# Editing a nanobody against a bacterial iron chaperone, step by step

The target is a bacterial iron chaperone, and the binder is a nanobody. Residues are numbered sequentially along each chain as shown, not by an antibody scheme.

Target sequence: MTFDDYLQRIADEKPRERMRNLLLHVQRTFPELKPVIKWNQPMFTDHGTFIIGFSIAKKHIALAPEYVALEAFRDDFLARGYKLTKMLVQIPHTNNVDEALIDRVIAFNINYKKDRDGFWLPSR

Starting nanobody: QVQLVESGGGLVQAGGSLRLSCTASGRLSSNYDVAWFRQAPGKERDRVSAIDLSDGDTWYHDSVKGRFTISRDNAKNTVYLQMNSLKPEDTAVYYCAAGTGILFGDEEYYDYWGQGTQVTVSS

In silico complex, binder last:
Amino acid sequence: MTFDDYLQRIADEKPRERMRNLLLHVQRTFPELKPVIKWNQPMFTDHGTFIIGFSIAKKHIALAPEYVALEAFRDDFLARGYKLTKMLVQIPHTNNVDEALIDRVIAFNINYKKDRDGFWLPSR
Amino acid sequence: QVQLVESGGGLVQAGGSLRLSCTASGRLSSNYDVAWFRQAPGKERDRVSAIDLSDGDTWYHDSVKGRFTISRDNAKNTVYLQMNSLKPEDTAVYYCAAGTGILFGDEEYYDYWGQGTQVTVSS
């Protein structure tokens, strides 16, 4: 399954194009990351480790940055009006997707996980 | 409409084993994952394992890794959780859930839930 196949399954055009633009942005900004579909969600990996994943829901795009990055950028996410769960950042479809912040999160995870072998961080 | 039914819970001595089953009464999307959650008294419900129905990839919480094994039988529309080397801290109600696979176990992305089955591990 490709990102295009994933995107075709999003019924509403506006959320689909927001997700498409976000995925393209990440691919262009971090060309070293490998794009994959796992767990029916678009993800980016580096040397076999998970860096960031995305999903879409009725009212938001969700970022999955794992717990270390979620805690490190908590105040930055809250300042943008994003909703935080235990493990996810939810960007309402009515809010701007702050690509510069997302770039910082990705760069953080690339560096944090550069010497790790496991796909996921250890469970918290 | 899909219903999930868990079975296989019970009382077991520490060090023992149990196998939980989760059978779906209808067709689940191949894009779903099936997860086992557990909730001990006074605690939040947490995901302990999951299997991606599209490719069979699995995930385990570190507290159960090496002791629990999730598997599926597509012909029986059933997902299993083999629980070995059980400890008293594994005591909980175990729930089967199915949904659009979302990272790190957020319950709001799981569309279907079973009613739960009690697992009690005595010392």

Everything below, from structures to binding outcomes, was computed from predicted interfaces, and none of it has been measured in the lab.

## Step 1: F104D + D106K

Both mutations fell in CDR3 of the starting design, the first parent sequence. F104 packed against the target's F50, A64, E66, M87 and W120. Two positions along, D106 hydrogen-bonded to T85 and packed on L88. The changes put an acid in place of the aromatic ring and a lysine in place of the acid.

Predicted affinity for the target fell sharply relative to the parent sequence, which stayed in place. The model gave no confident placement for the variant, so its new contacts can't be read. A likely reason is charge: D104 put a charged group where a ring had packed, and K106 brought a positive charge close to the target's K86.

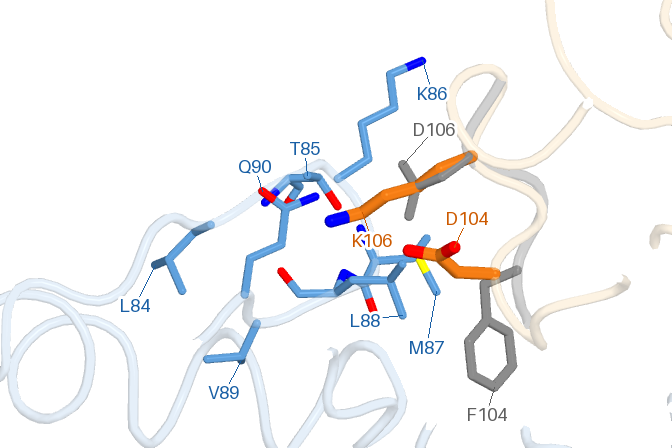
Binder mutations F104D and D106K laid onto the earlier design's pose, with the old side chains in gray, the new ones in orange and target residues L84 to Q90 in blue. Each close-up shows one of several predicted models, with close polar atoms joined by dashes; a bond that most other predictions lack is treated as absent in the text.

## Step 2: S54D + G101R

S54, in CDR2, made only slight contact with the target's N40. G101, in CDR3, had no side chain to offer, but its backbone hydrogen-bonded to Q41. Here S54 became an acid and G101 a long, positively charged arginine.

This variant was assessed against the same parent, and its predicted binding was weaker, by a clear margin. The parent sequence stayed. D54 found no steady partner, and R101 only grazed Q41 and I56 while the backbone bond to Q41 disappeared. Elsewhere, N31 no longer packed on N40 and L103 no longer packed on M43, though D106 gained a bond to the backbone of K86. Perhaps the arginine added bulk and charge without earning a firm contact in return.

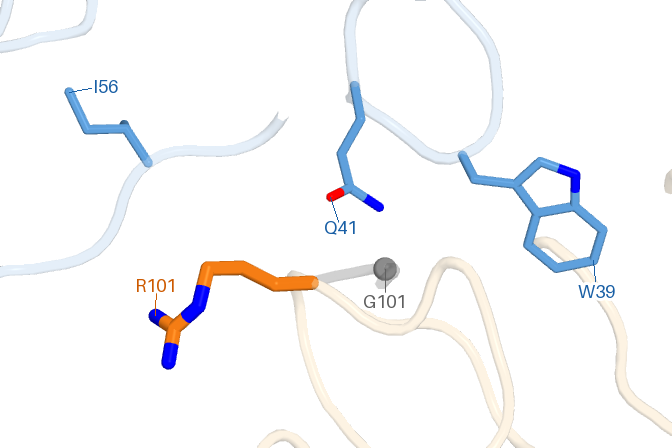
Binder mutation G101R beside target residues W39, Q41 and I56.

## Step 3: N31D + S54D

N31, in CDR1, was well connected: it hydrogen-bonded to the target's R9, and it also packed on N40 and bonded to it through its backbone. This step turned N31 into an acid and again replaced S54, which lightly touched N40, with aspartate.

The double mutant was predicted to be a much weaker binder than the parent sequence, which was kept. With no confident pose for either new residue, the contacts don't explain the drop. On charge alone, an acid facing R9 looks reasonable, so the result can't be pinned on N31D.

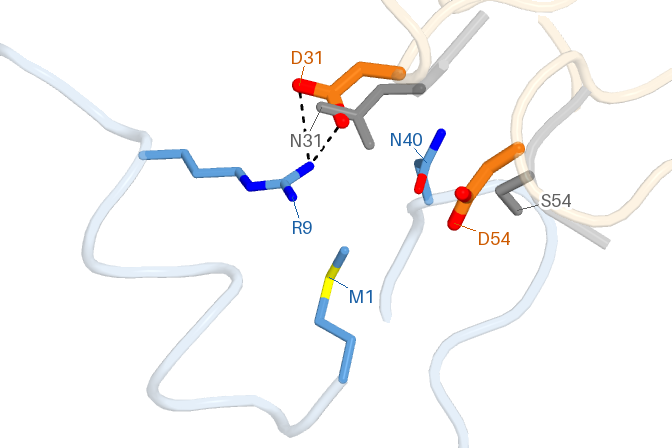
Binder mutations N31D and S54D near target residues M1, R9 and N40.

## Step 4: N31D + D33N

N31D appeared again, this time with a different partner. D33, also in CDR1, packed on the target's W39. Its change to asparagine kept the size nearly the same and removed the negative charge.

Predicted affinity rose relative to the parent sequence, so both mutations were carried forward. D31 now formed a salt bridge with R9, and N33 still packed on W39. There were costs: L103 lost its packing on M43, and F104 lost F50 and A64. The gain may come from pairing a full negative charge with R9's positive one, but the two mutations were never separated.

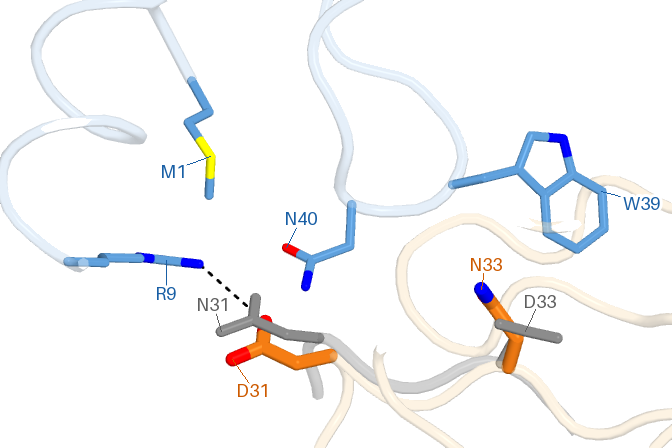
Binder mutations N31D and D33N beside target residues M1, R9, W39 and N40.

## Step 5: S30D + N33D + I102T

In the new parent, S30 had no steady contact with the target, and N33 packed on W39. I102, in CDR3, packed on Q41, G53, S55 and L88. The set added an acid at 30, restored the original aspartate at 33, and swapped the greasy isoleucine for a smaller, polar threonine.

Judged against that parent, the triple mutant's predicted binding was far weaker, and none of the changes was kept. D30 still touched nothing steadily and D33 still packed on W39, but T102 merely brushed Q41. Y109 also lost its hydrogen bond to Q90. The thinner hydrophobic contact at 102 is a plausible contributor, though the other two changes may share the blame.

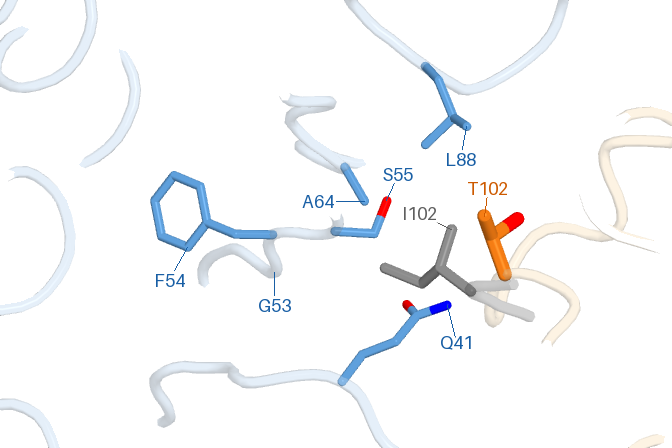
Binder mutation I102T beside target residues Q41, G53, F54, S55, A64 and L88.

## Step 6: T100D + G101V + L103P

Three neighbors in CDR3 changed together. T100 hydrogen-bonded to the target's Q41 through its backbone, G101 lightly touched W39 and Q41, and L103 packed on W39 and W120. They became an acid, a small hydrophobic residue and a proline.

The triple mutant was predicted to be a stronger binder than the parent sequence, and all three mutations were carried forward. D100 kept a hydrogen bond to Q41, V101 stayed at the edge of W39 and Q41, and P103 held its packing on both tryptophans. D106 also bonded to the backbone of K86. These contacts are so similar to the old ones that they don't clearly explain the gain or show which mutation mattered.

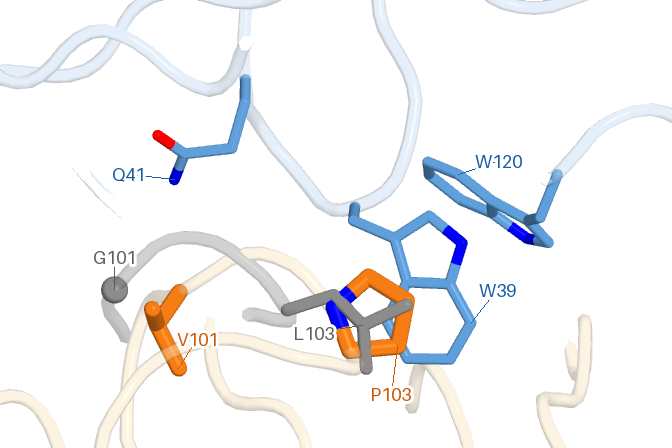
Binder mutations L103P and G101V beside target residues W39, Q41 and W120.

## Step 7: N33D + I51E + W59Y

N33 packed on the target's W39, while I51, in CDR2, only skimmed it. W59, also in CDR2, packed on both W39 and W120. The mutations put acids at 33 and 51 and a smaller aromatic ring at 59.

Predicted affinity dropped steeply from that of the parent sequence, which was retained. No confident pose emerged, so the new contacts are unknown. One possible reason is that two added negative charges suited the surroundings of W39 poorly, but the smaller ring at 59 can't be ruled out.

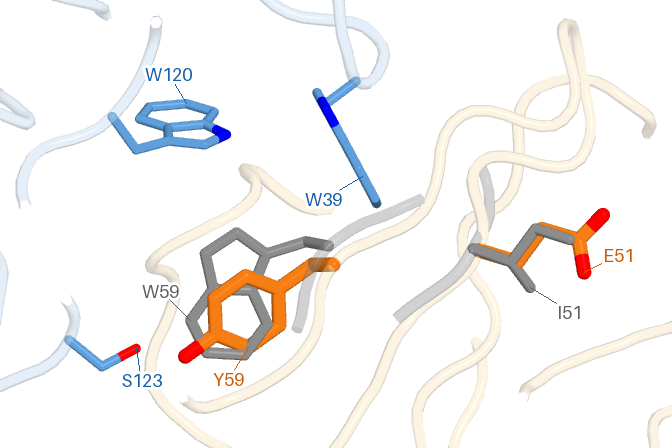
Binder mutations W59Y and I51E near target residues W39, W120 and S123.

## Step 8: F104H + E108L

F104 now packed on the target's M87 and W120, and E108, further along CDR3, hydrogen-bonded to Q90. Histidine replaced the phenylalanine, and leucine replaced the glutamate.

Set against the parent sequence, this variant's predicted binding was much weaker, so the parent stayed. H104 still packed on M87 and W120. L108, however, only grazed T85, and D100 lost its bond to Q41. Leucine's side chain cannot hydrogen-bond, which probably hurt at 108, while histidine's greater polarity may also have counted.

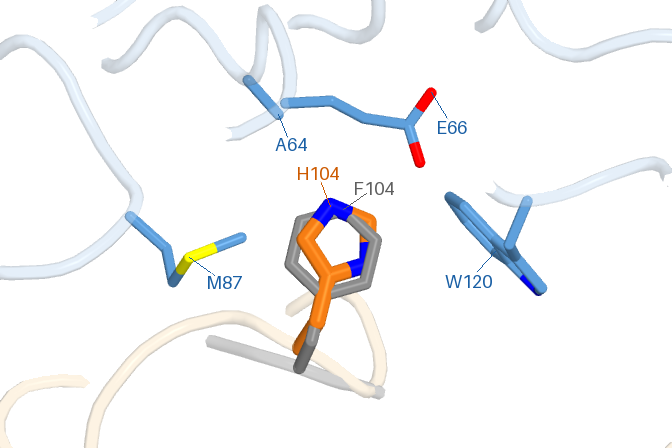
Binder mutation F104H beside target residues A64, E66, M87 and W120.

## Step 9: D31E + D106N

Both mutations were conservative in size. D31 held a salt bridge with the target's R9 and a backbone hydrogen bond to N40. D106 bonded to T85 and to the backbone of K86 and M87, and packed on T85. Glutamate lengthened the first acid, and asparagine neutralized the second.

The double mutant was predicted to be a far weaker binder than the parent sequence, which remained. E31 kept both of its contacts. N106 kept its packing on T85 but lost every hydrogen bond. That points toward 106, where the missing negative charge next to K86 may have mattered.

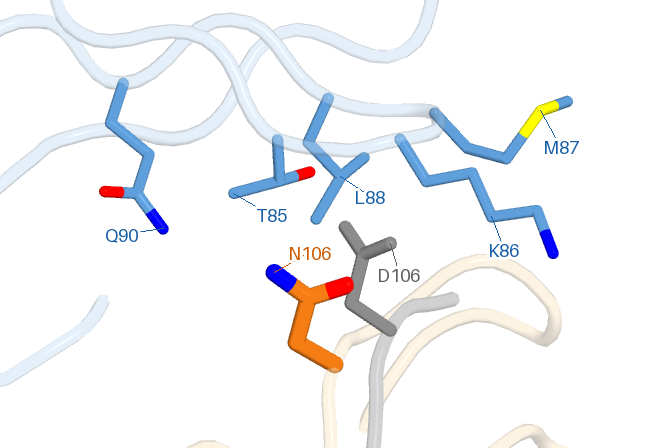
Binder mutation D106N beside target residues T85, K86, M87, L88 and Q90.

## Step 10: I102R + F104W

I102 packed on the target's Q41 and L88, and F104 on M87 and W120. Arginine brought length and charge to the first position, and tryptophan brought a larger ring to the second.

Predicted affinity was greatly reduced relative to the parent sequence, and neither change was kept. W104 held both old contacts and added M43, yet R102 only brushed W39, Q41 and S55. Hydrogen bonds from D52 to the backbone of W39 and from D100 to Q41 also vanished. A charged chain probably fits poorly where isoleucine had packed, and the wider ring didn't make up for it.

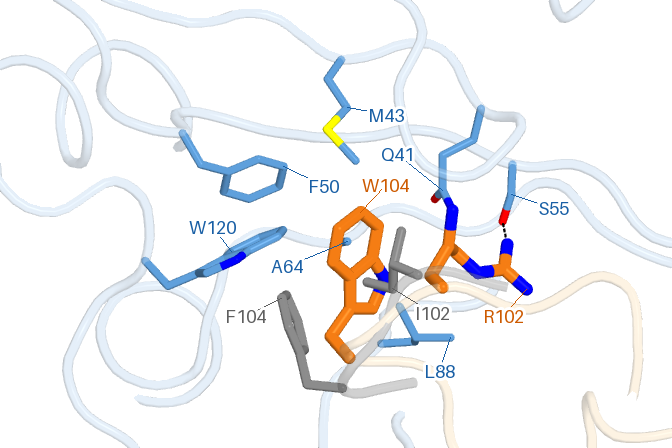
Binder mutations F104W and I102R beside target residues Q41, M43, F50, S55, A64, L88 and W120.

## Step 11: D100E + D106V

D100 hydrogen-bonded to the target's Q41, and D106 held its bonds to T85 and to the backbone of K86 and M87. Glutamate kept the charge at 100 on a longer chain, and valine removed both charge and polarity at 106.

Compared with the parent sequence, the variant's predicted binding was far weaker, and the parent was kept. The pose was not confident, so the new contacts are unknown. Valine's side chain can't form the hydrogen bonds that D106 made, which is a likely part of the loss.

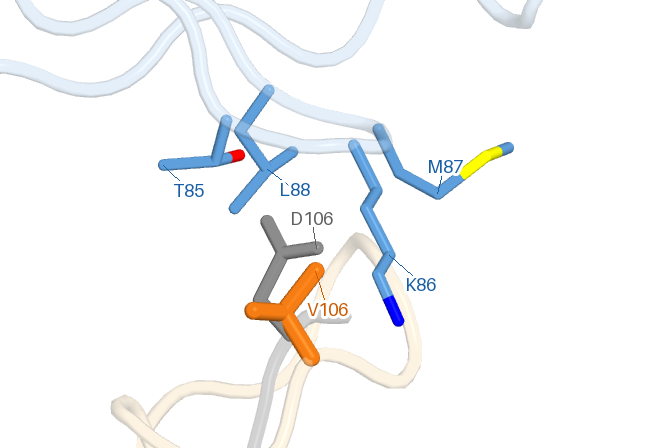
Binder mutation D106V laid onto the earlier design's pose, beside target residues T85, K86, M87 and L88.

## Step 12: N33D + V101G + I102T

N33 packed on the target's W39, V101 lightly touched W39 and Q41, and I102 packed on Q41 and L88. The first two mutations restored the starting residues, and the third brought threonine back to 102.

This triple mutant was predicted to be a much weaker binder than the parent sequence, which stayed. D33 still packed on W39, G101 touched nothing steadily, and T102 made only glancing contact. F104 gained packing on F50 and A64, but D100 lost its bond to Q41 and Y109 its packing on H60. Less hydrophobic surface at 101 and 102 may be the reason.

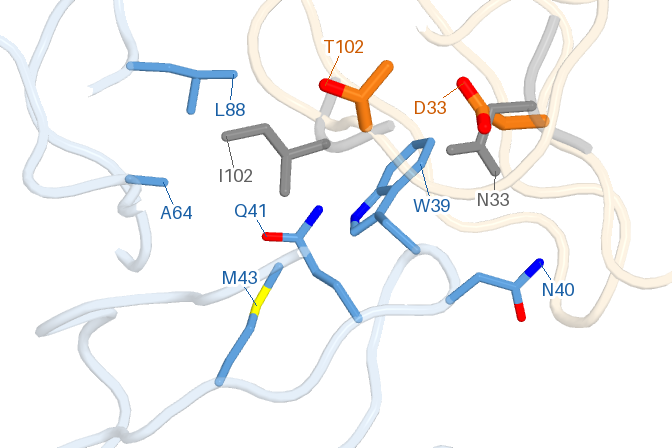
Binder mutations I102T and N33D beside target residues W39, N40, Q41, M43, A64 and L88.

## Step 13: E108S + Y109L

E108 hydrogen-bonded to the target's Q90. Y109 bonded to H60 and Q90 and packed on H60 and L88. Serine shortened the first side chain, and leucine removed the ring and hydroxyl of the second.

Predicted affinity fell heavily against the parent sequence, so neither mutation was adopted. Neither new residue kept a steady contact, and D100 and D106 lost their bonds to Q41 and T85. Leucine can't replace tyrosine's hydrogen bonds, and serine is probably too short to replace glutamate's.

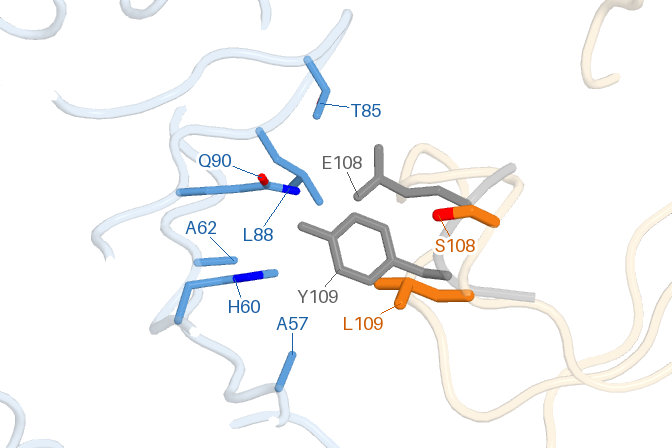
Binder mutations Y109L and E108S beside target residues A57, H60, A62, T85, L88 and Q90.

## Step 14: D31T + D57S + I102L

D31 formed its salt bridge with the target's R9, and D57, in CDR2, formed another with K38 while packing on W39. I102 packed on Q41 and L88. Two acids became small neutral residues, and isoleucine became its isomer leucine.

The triple mutant's predicted binding was weaker than that of the parent sequence, plainly though not drastically, and the parent was kept. T31 retained the backbone bond to N40 and packed on it, S57 still packed on W39, and L102 kept Q41 but not L88. Losing two salt bridges is the likeliest reason.

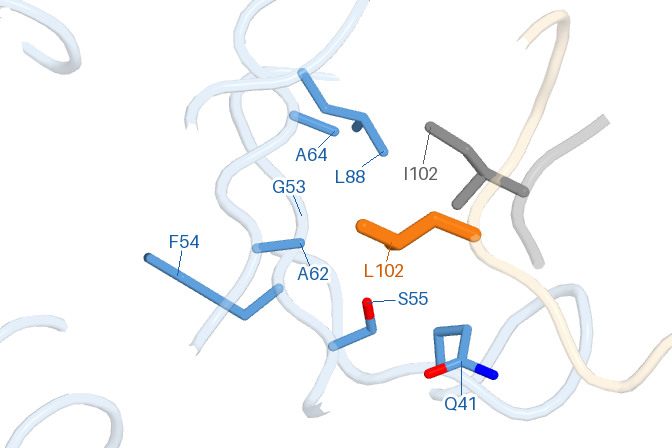
Binder mutation I102L beside target residues Q41, G53, F54, S55, A62, A64 and L88.

## Step 15: I51V + F104L + D106Q

I51 skimmed the target's W39, F104 packed on M87 and W120, and D106 bonded to T85 and to the backbone of K86 and M87. Valine trimmed the first, leucine replaced the ring of the second, and glutamine gave the third a longer, uncharged side chain.

The variant was predicted to bind far more weakly than the parent sequence, which therefore remained. Without a confident pose, the cause can't be read from contacts. The lost ring at 104 and lost charge at 106 are both reasonable suspects.

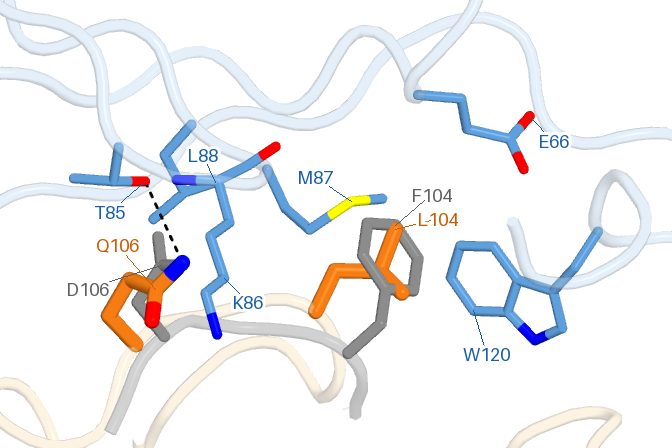
Binder mutations D106Q and F104L near target residues E66, T85, K86, M87, L88 and W120.

## The overall best design

The best design was the one reached at step 6, carrying N31D + D33N + T100D + G101V + L103P. Its predicted binding was far stronger than that of the starting nanobody, with a confident modelled interface.

Final nanobody: QVQLVESGGGLVQAGGSLRLSCTASGRLSSDYNVAWFRQAPGKERDRVSAIDLSDGDTWYHDSVKGRFTISRDNAKNTVYLQMNSLKPEDTAVYYCAAGDVIPFGDEEYYDYWGQGTQVTVSS

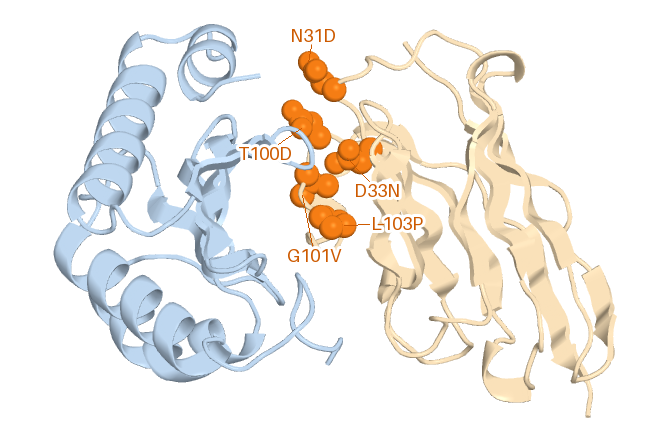
The whole final complex, with the target in pale blue, the binder in pale orange and the side chains that differ from the start as orange spheres.

## What this target wants from a binder

The predictions favor acids opposite the target's scattered positive charges. In the final model, D31 pairs with R9, D57 with K38 and E44 with K86. Replacing D31 and D57 together came with a loss, but neither was tested alone. Placement matters too: S54D never found a steady contact, and both sets containing it did worse.

Position 106 favors aspartate, which bonds to T85 and to the backbone of K86 and M87. Lysine, asparagine, valine and glutamine all appeared in much weaker variants, always with other mutations. Nearby, E108 and Y109 supply hydrogen bonds to Q90, and Y109 also reaches H60. Leucine or serine at 108, and leucine at 109, came with large losses.

The target's W39 and W120 call for packing surfaces, supplied by W59 and P103, with N33 and A50 also resting on W39. Position 102 favors isoleucine against Q41 and L88, as threonine, arginine and leucine all came in weaker sets. Position 104 favors phenylalanine: aspartate, histidine, tryptophan and leucine fared no better, so neither more ring nor less looks promising.

The things to avoid are positive charge near K86, polar or charged replacements at 102, and a return to aspartate at 33, which featured only in losing sets. D100 and V101 belong to a set that gained, but their separate contributions remain unknown. Since every variant here combined mutations, testing them singly would be the best way to sharpen these lessons.